# Side-chain replacements at a nanobody interface with a CdiI domain protein

A tryptophan on a β-strand is the most distinctive residue of the site examined here, met by the binder's framework and by two of its complementarity-determining regions (CDRs). The target is a CdiI C-terminal domain-containing protein from Actinomycetes, and the binder is a nanobody. All structures and binding effects described below are computed rather than measured.

Target sequence: MDLSYWSIEEYERSWRDSLQVIFEGEERDSCLVASITDPEVSNFIFCWPLYRRGGDVIIQNSIIFLDELERGFNPLEPWSSVRPRLTVDEDGNSISEWRTSASAVRVFLGGC

Starting nanobody: QVQLQESGGGLVQPGGSLRLSCAASGRDYISLSDSWFRQAPGKEREFVAVALMNGLLPFYADSVQGRFTVSRDDAKNTVYLQMNSLKPEDTAVYYCAITALLGGRRIPEYWGQGTQVTVSS

Structure prediction before any mutation:
Amino acid sequence: MDLSYWSIEEYERSWRDSLQVIFEGEERDSCLVASITDPEVSNFIFCWPLYRRGGDVIIQNSIIFLDELERGFNPLEPWSSVRPRLTVDEDGNSISEWRTSASAVRVFLGGC
Amino acid sequence: QVQLQESGGGLVQPGGSLRLSCAASGRDYISLSDSWFRQAPGKEREFVAVALMNGLLPFYADSVQGRFTVSRDDAKNTVYLQMNSLKPEDTAVYYCAITALLGGRRIPEYWGQGTQVTVSS
């Protein structure tokens, strides 16, 4: 993670907020910001998208390119920039993903 | 590129413990995720655990929650899976995988060759 823009505390708060979003419904999407730099000098943010599908939570790796967003990036609500889940990219390569559960995410949130 | 080597597998009795290691080699990469998968004979590969943010954000499959712990030693560039309270159902080949930032717009995925874990009386 890059600490030139966000502190460790800002990353941790963002992660809690993003994880809590997936409990607003059984079909909610969110993302965890992995690394963010000043948007005025960087065109991208690394993240882990989260896709809740009932009792499952699917996690991927992604890059958000700021110049591809219609309304800019909102660092307080990073889930607003998450794209629909795909399992294959535009070049035909599989997109890596992990399947955990809403229960496992709830355990993590409770332990923090 | 990045090369991964698992070790620490073996035969263990039910209720026993094993610690798997995944040593990564290669240069000029940043690990975005460090994960463990497993595949039992005749079954599809399934997720076991992932360590995000160098282990600050660990997530587990329900079947291993509370029994397995994923961790990372950054100095050794090594990911661990501590497996406790092992059951026959945990018998599988265990694979580590990382997704890495090497530059450019892609996040490539690298896999180890696997290590056998057998839980049997």

Numbering runs sequentially along each chain and follows no antibody scheme. The tryptophan is target W98, and the starting nanobody also meets target W15 and W48 through CDR2, and target N61 through CDR1 and CDR3. Every replacement is made in the binder, and each variant is compared with its parent, the best design up to that point.

## M53A

The M53A replacement is predicted to compromise affinity severely. In the parent, this CDR2 methionine lies against target M1, W15, A34 and W48, whereas the variant has no reliable pose. Alanine removes most of a flexible hydrophobic side chain, a loss that this particular parent may be unable to absorb.

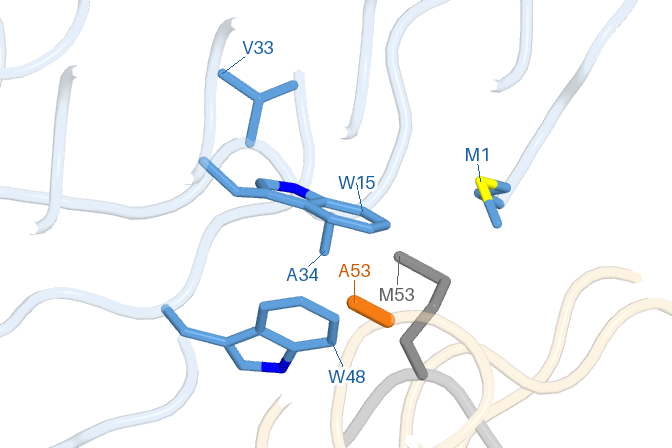
M53A near target M1, W15, A34 and W48, with the old side chain gray, the new one orange and target residues blue. Here and below, any dashes link polar atoms that lie close in one sampled model; the text follows the consensus of the predictions, so the two can differ.

## S33L, M53L and R106M

For the variant carrying S33L, M53L and R106M, modelled binding is much weaker than the parent's. Binder S33, in CDR1, hydrogen-bonds to target N61 and touches W98, while R106, in CDR3, has no persistent partner. Leucine cannot make the serine's bond, and it also alters the hydrophobic shape at position 53. With no dependable pose, the effects cannot be separated.

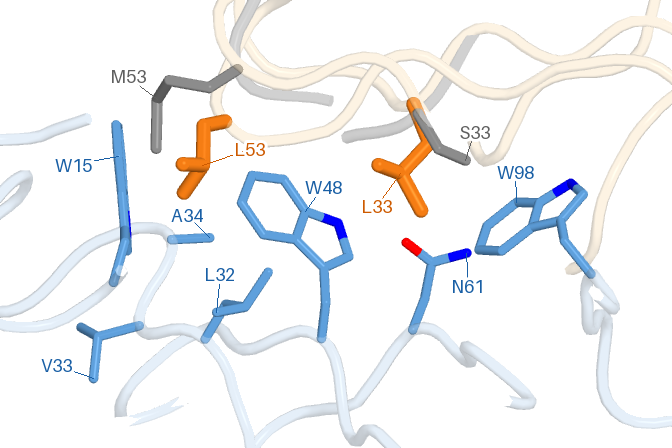
S33L and M53L laid onto the parent's pose, near target W15, W48, N61 and W98.

## L56Y

The predicted affinity of L56Y comes out far behind the parent's. The CDR2 leucine rests on the helical target residue W15, and the tyrosine variant cannot be placed with confidence. A longer, rigid ring ending in a hydroxyl may fit poorly where a compact aliphatic group sits.

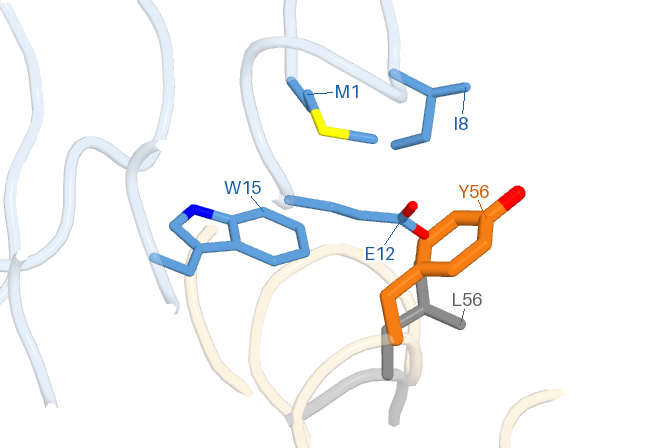
L56Y near target M1, I8, E12 and W15.

## L57F, R105L and I107H

In the calculations, L57F, R105L and I107H together appear to compromise binding greatly. Binder L57, in CDR2, contacts target W15, W48 and F108. In CDR3, R105 lies on target F65 and forms a salt bridge with E68, while I107 covers target N61, S62 and I63. The replacements add bulk, remove a charge and introduce polarity, respectively, but no trustworthy pose shows which matters.

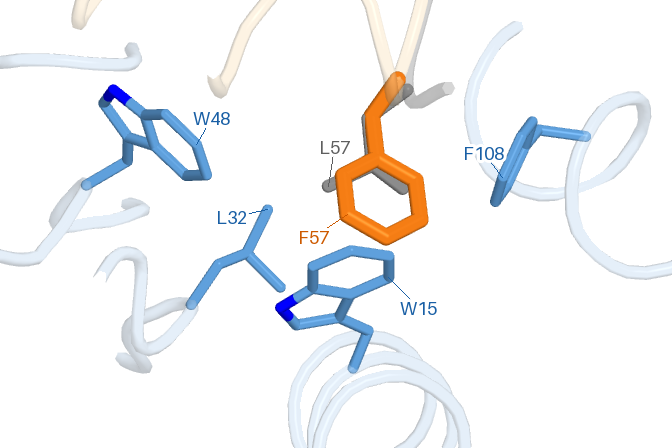
L57F laid onto the parent's pose, near target W15, L32, W48 and F108.

## I107G

Consider I107G alone. It is predicted to hurt binding badly, and the pose becomes uncertain. Glycine leaves no side chain to cover target N61, S62 and I63, and it makes the backbone more flexible. Either effect could unsettle CDR3.

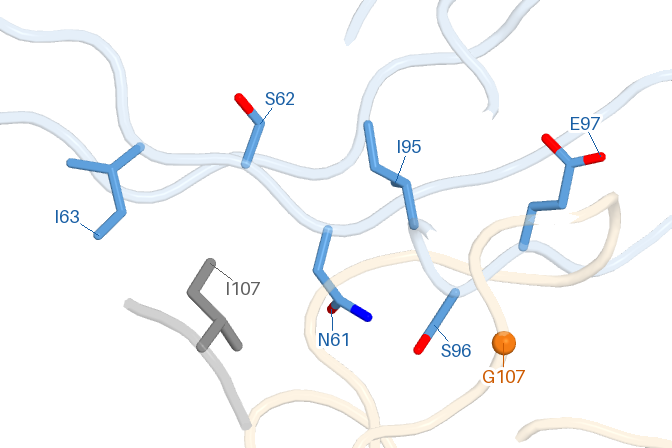
I107G laid onto the parent's pose, near target N61, S62 and I63.

## P58T

With P58T, the nanobody becomes a stronger binder in the model, and this variant is the new parent. The CDR2 proline packs against target F108, which threonine only grazes. Elsewhere, binder L52 gains contact with target W98, and binder S35 loses its hydrogen bond to that residue. These exchanges do not readily explain the gain, although releasing proline's backbone constraint may let the loop settle differently.

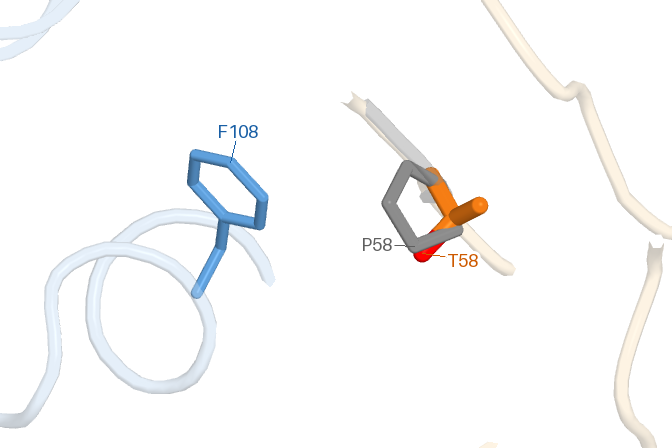
P58T beside target F108.

## V50M

The V50M replacement is expected to reduce affinity sharply. Binder V50, at the base of CDR2, sits against target W98, and the methionine variant yields no convincing pose. Since both residues are hydrophobic, the likelier difficulty is length, as binder S33, S35, F37 and F47 already surround that tryptophan.

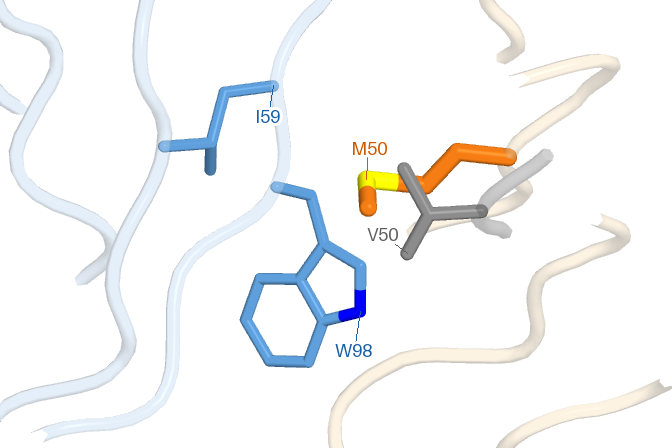
V50M near target I59 and W98.

## V50I, L52R and R106I

When V50I, L52R and R106I are combined, computed binding is far weaker than the parent's, and the pose is unresolved. Binder V50 contacts target W98, L52 bridges target W48 and W98, and R106 only brushes target I63. Placing a charge between two tryptophans is plausibly costly, but crowding by isoleucine at position 50 or the change in CDR3 could also contribute.

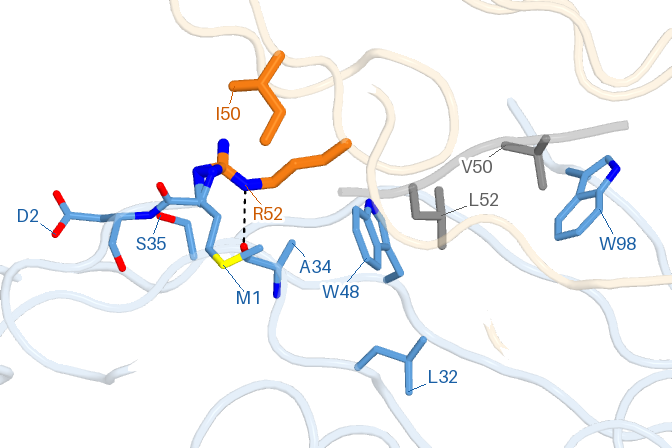
V50I and L52R near target L32, A34, W48 and W98.

## R105W

Set against the parent, the predicted affinity of R105W falls well behind. The binder's arginine now lies along target F44 and F65, which might seem suitable partners for another aromatic residue. The variant has no reliable pose, however, suggesting that a rigid indole cannot substitute for a flexible chain with a charged tip.

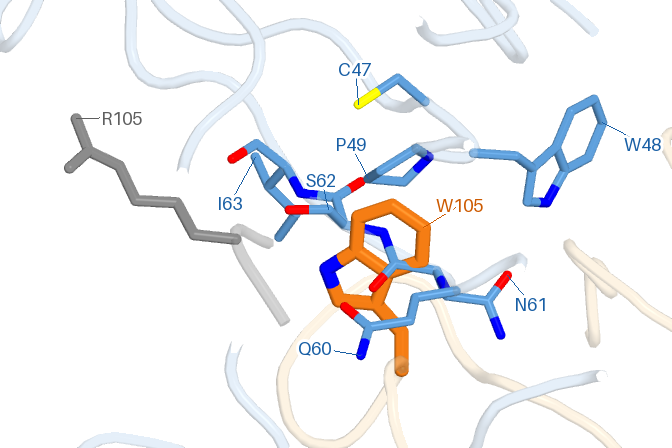
R105W laid onto the parent's pose, near target W48, N61, S62 and I63.

## T58V, G103P and G104S

In the model, T58V, G103P and G104S appear to weaken binding considerably. Valine grazes target F108 just as threonine does, CDR3 position 103 remains without a steady partner, and serine loses the faint contact of binder G104 with target F44 and F46. Binder S35 regains its bond to target W98 and binder F47 reaches target T100, but the L52 contact with target W98 and the I107 contact with target F46 disappear. Replacing both glycines may restrict CDR3, although the removal of threonine's hydroxyl cannot be excluded as a cause.

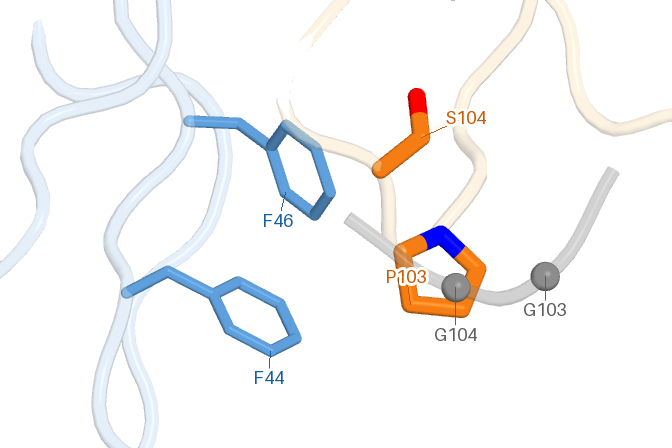
G103P and G104S near target F44 and F46, with the parent laid onto the new pose.

## M53F, F59W and R106Y

The next variant combines M53F, F59W and R106Y. It is predicted to bind far less well and cannot be positioned reliably. In the parent, M53 fits against target M1, W15, A34 and W48, F59 in CDR2 meets target I59, T100 and V105, and R106 skims target I63. Larger rings may overfill the two CDR2 sites, but no replacement is isolated.

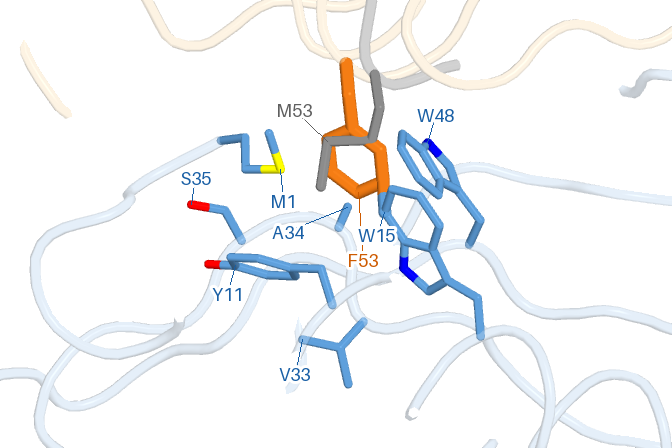
M53F near target M1, W15, A34 and W48.

## T99L

Introducing T99L gives a much weaker predicted binder, with no credible pose. Binder T99, in CDR3, both touches and hydrogen-bonds to target N61. Leucine is larger and has no hydroxyl, so it probably crowds the asparagine while depriving its amide of a partner.

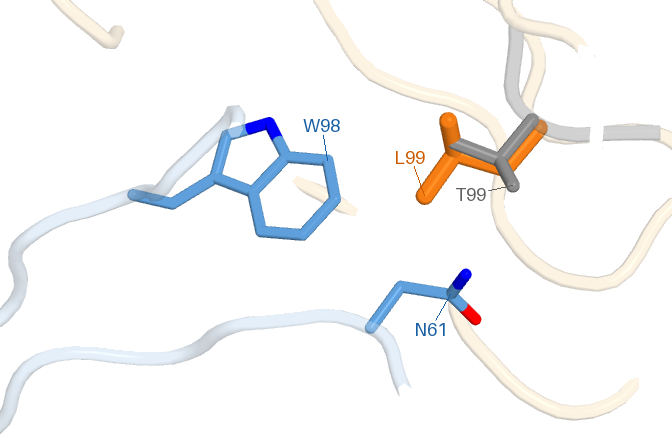
T99L near target N61 and W98.

## L32N

The L32N replacement greatly boosts computed affinity and is carried forward. In the parent, this CDR1 leucine makes only glancing contact with target A34, F46, W48 and N61. Asparagine packs against W48 and hydrogen-bonds to N61, while binder F47 gains contact with target T100. Firmer engagement of this partly aromatic, partly polar surface is a plausible source of the improvement.

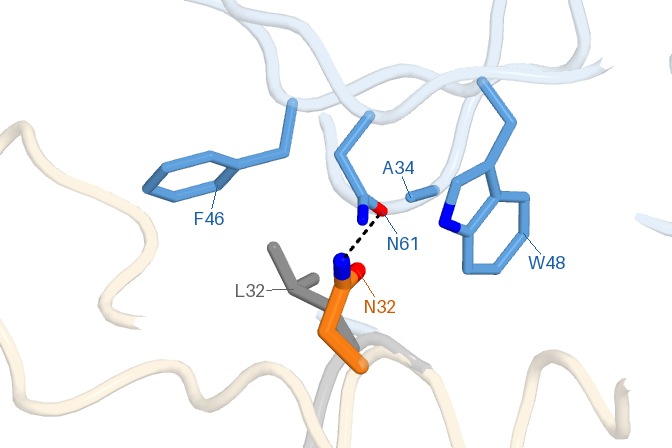
L32N near target A34, F46, W48 and N61.

## L57H

For L57H, modelled binding is far weaker than the parent's, and the pose shifts. Histidine keeps the leucine's contacts with target W15 and F108, but leaves W48, reaches C112 and hydrogen-bonds to E12. Binder L52 gains target W15 and F108, and binder M53 gains target Y11. Meanwhile, binder N32 loses its bond to target N61, and binder S33 and S35 no longer pack against target W98. The polar ring seems to win new contacts at the expense of more valuable ones.

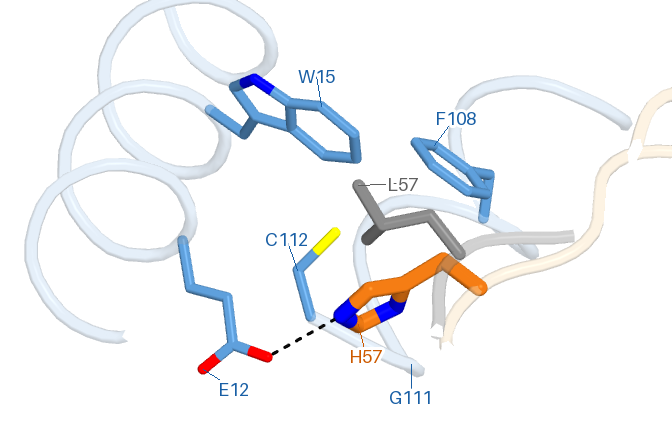
L57H near target E12, W15, F108 and C112, with the parent laid onto the new pose.

## M53L

The expected affinity of M53L, now made alone, comes out far behind the parent's. Leucine retains target M1, W15 and W48 but no longer reaches A34. So small a change in contacts does not explain so large an effect, though a branched side chain may sit awkwardly between the tryptophans.

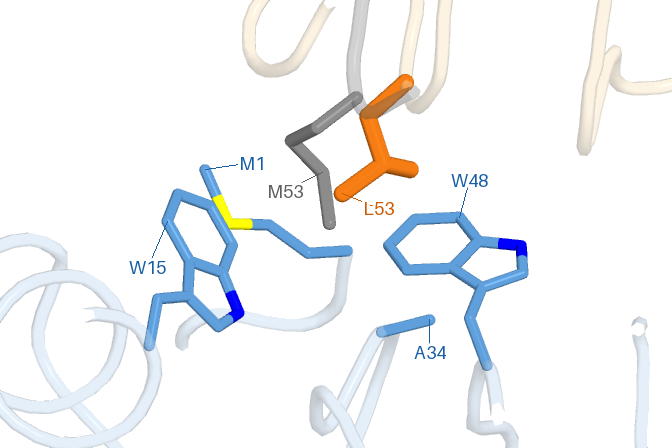
M53L near target M1, W15, A34 and W48.

## M53A, N54G and I107L

Together, M53A, N54G and I107L appear to boost binding in the calculations, and the variant becomes the parent. Alanine keeps target W15 and W48 while giving up M1 and A34. Position 54, in CDR2, has no stable target contact before or after, and leucine at 107 keeps target F46, N61 and I63 but loses S62.

The reduced contacts do not account for the gain, and no single replacement can be credited. Because M53A alone is strongly unfavorable in the starting design, its effect seems to depend on context. The neighboring glycine may relax CDR2, or the other accumulated replacements may compensate.

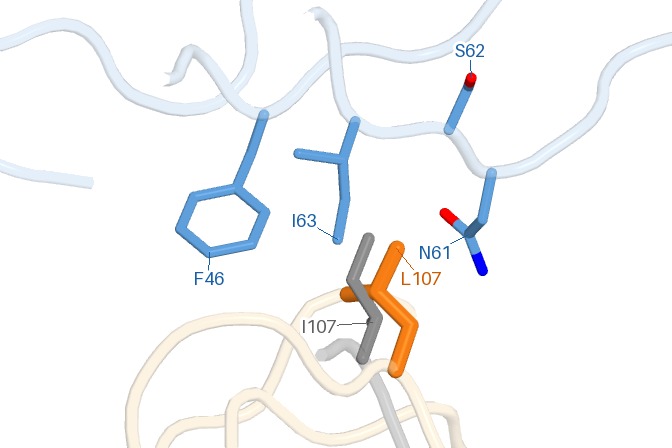
I107L near target F46, N61, S62 and I63.

## S33F

Consider S33F. It is predicted to hurt binding substantially. The binder's serine touches target W98, and phenylalanine extends that contact to target W48, I59 and N61. However, binder V50 and L52 both lose contact with W98, suggesting that the ring wedges into occupied space and displaces existing packing.

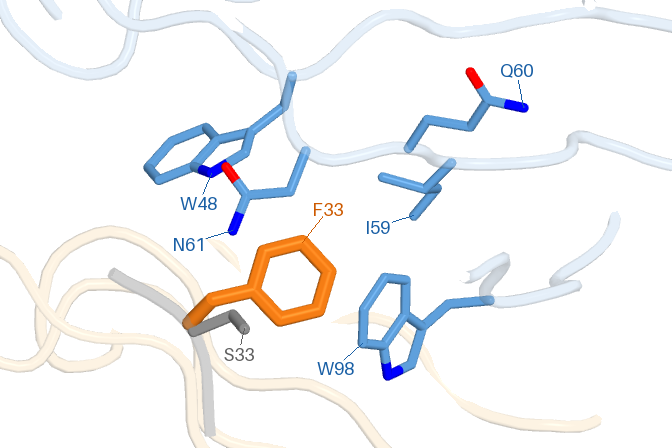
S33F near target W48, I59, N61 and W98.

## N32W

With N32W, the nanobody is predicted to bind about as well as the parent, which is retained. Tryptophan gives up the hydrogen bond to target N61, keeps W48 and adds target A34, S35 and F46. Broader packing apparently offsets the lost bond. Contact with W48, which asparagine and tryptophan share, may therefore matter more than polarity here.

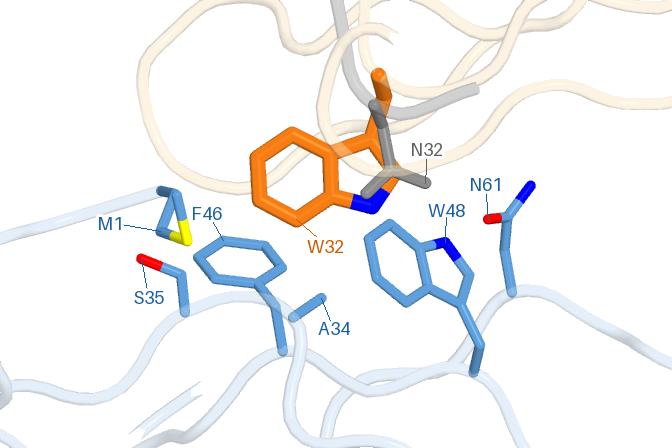
N32W near target A34, S35, F46, W48 and N61.

## The resulting design and the preferences of the site

The best design carries L32N, M53A, N54G, P58T and I107L. It is predicted to bind far more strongly than the starting nanobody, and its interface is modelled with confidence.

Final nanobody: QVQLQESGGGLVQPGGSLRLSCAASGRDYISNSDSWFRQAPGKEREFVAVALAGGLLTFYADSVQGRFTVSRDDAKNTVYLQMNSLKPEDTAVYYCAITALLGGRRLPEYWGQGTQVTVSS

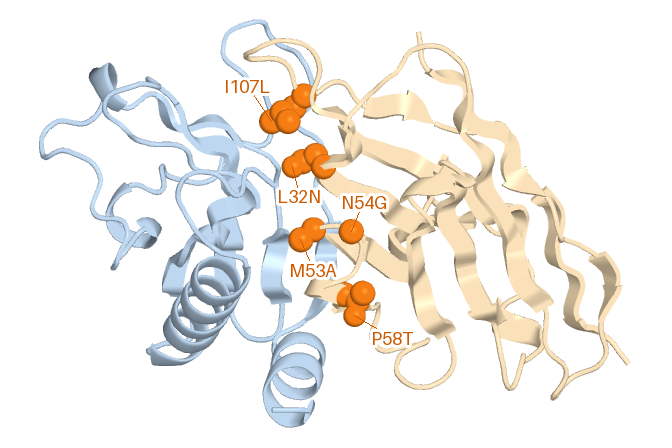
The final complex, with the target pale blue, the binder pale orange and the side chains that differ from the start as orange spheres.

The predictions favor a close fit around target W98, supplied by small residues at binder positions 33 and 35, aliphatic V50 and L52, and framework F37 and F47. Across target W15, W48 and F108, they favor the leucines at binder positions 56 and 57, with threonine preferred to proline at 58. Position 53 accepts methionine, or alanine in the final context, but leucine fares poorly. Binder F59 extends the hydrophobic surface toward target L19, I59 and V105.

Near target N61, the predictions favor threonine at binder position 99, an aliphatic side chain at 107, and either asparagine or tryptophan against target W48 at position 32. Binder R105 is best kept beside target F65. Hydrogen bonds from the binder's Y60 backbone, D62 and E109 to target T100, S101 and S96, respectively, complete the interface, although their importance is untested.

The changes to avoid, according to these predictions, are added bulk at binder positions 33, 50, 56, 99 and 105, histidine at 57 and glycine at 107. Extra contacts offer no predicted advantage where they displace the packing around target W98.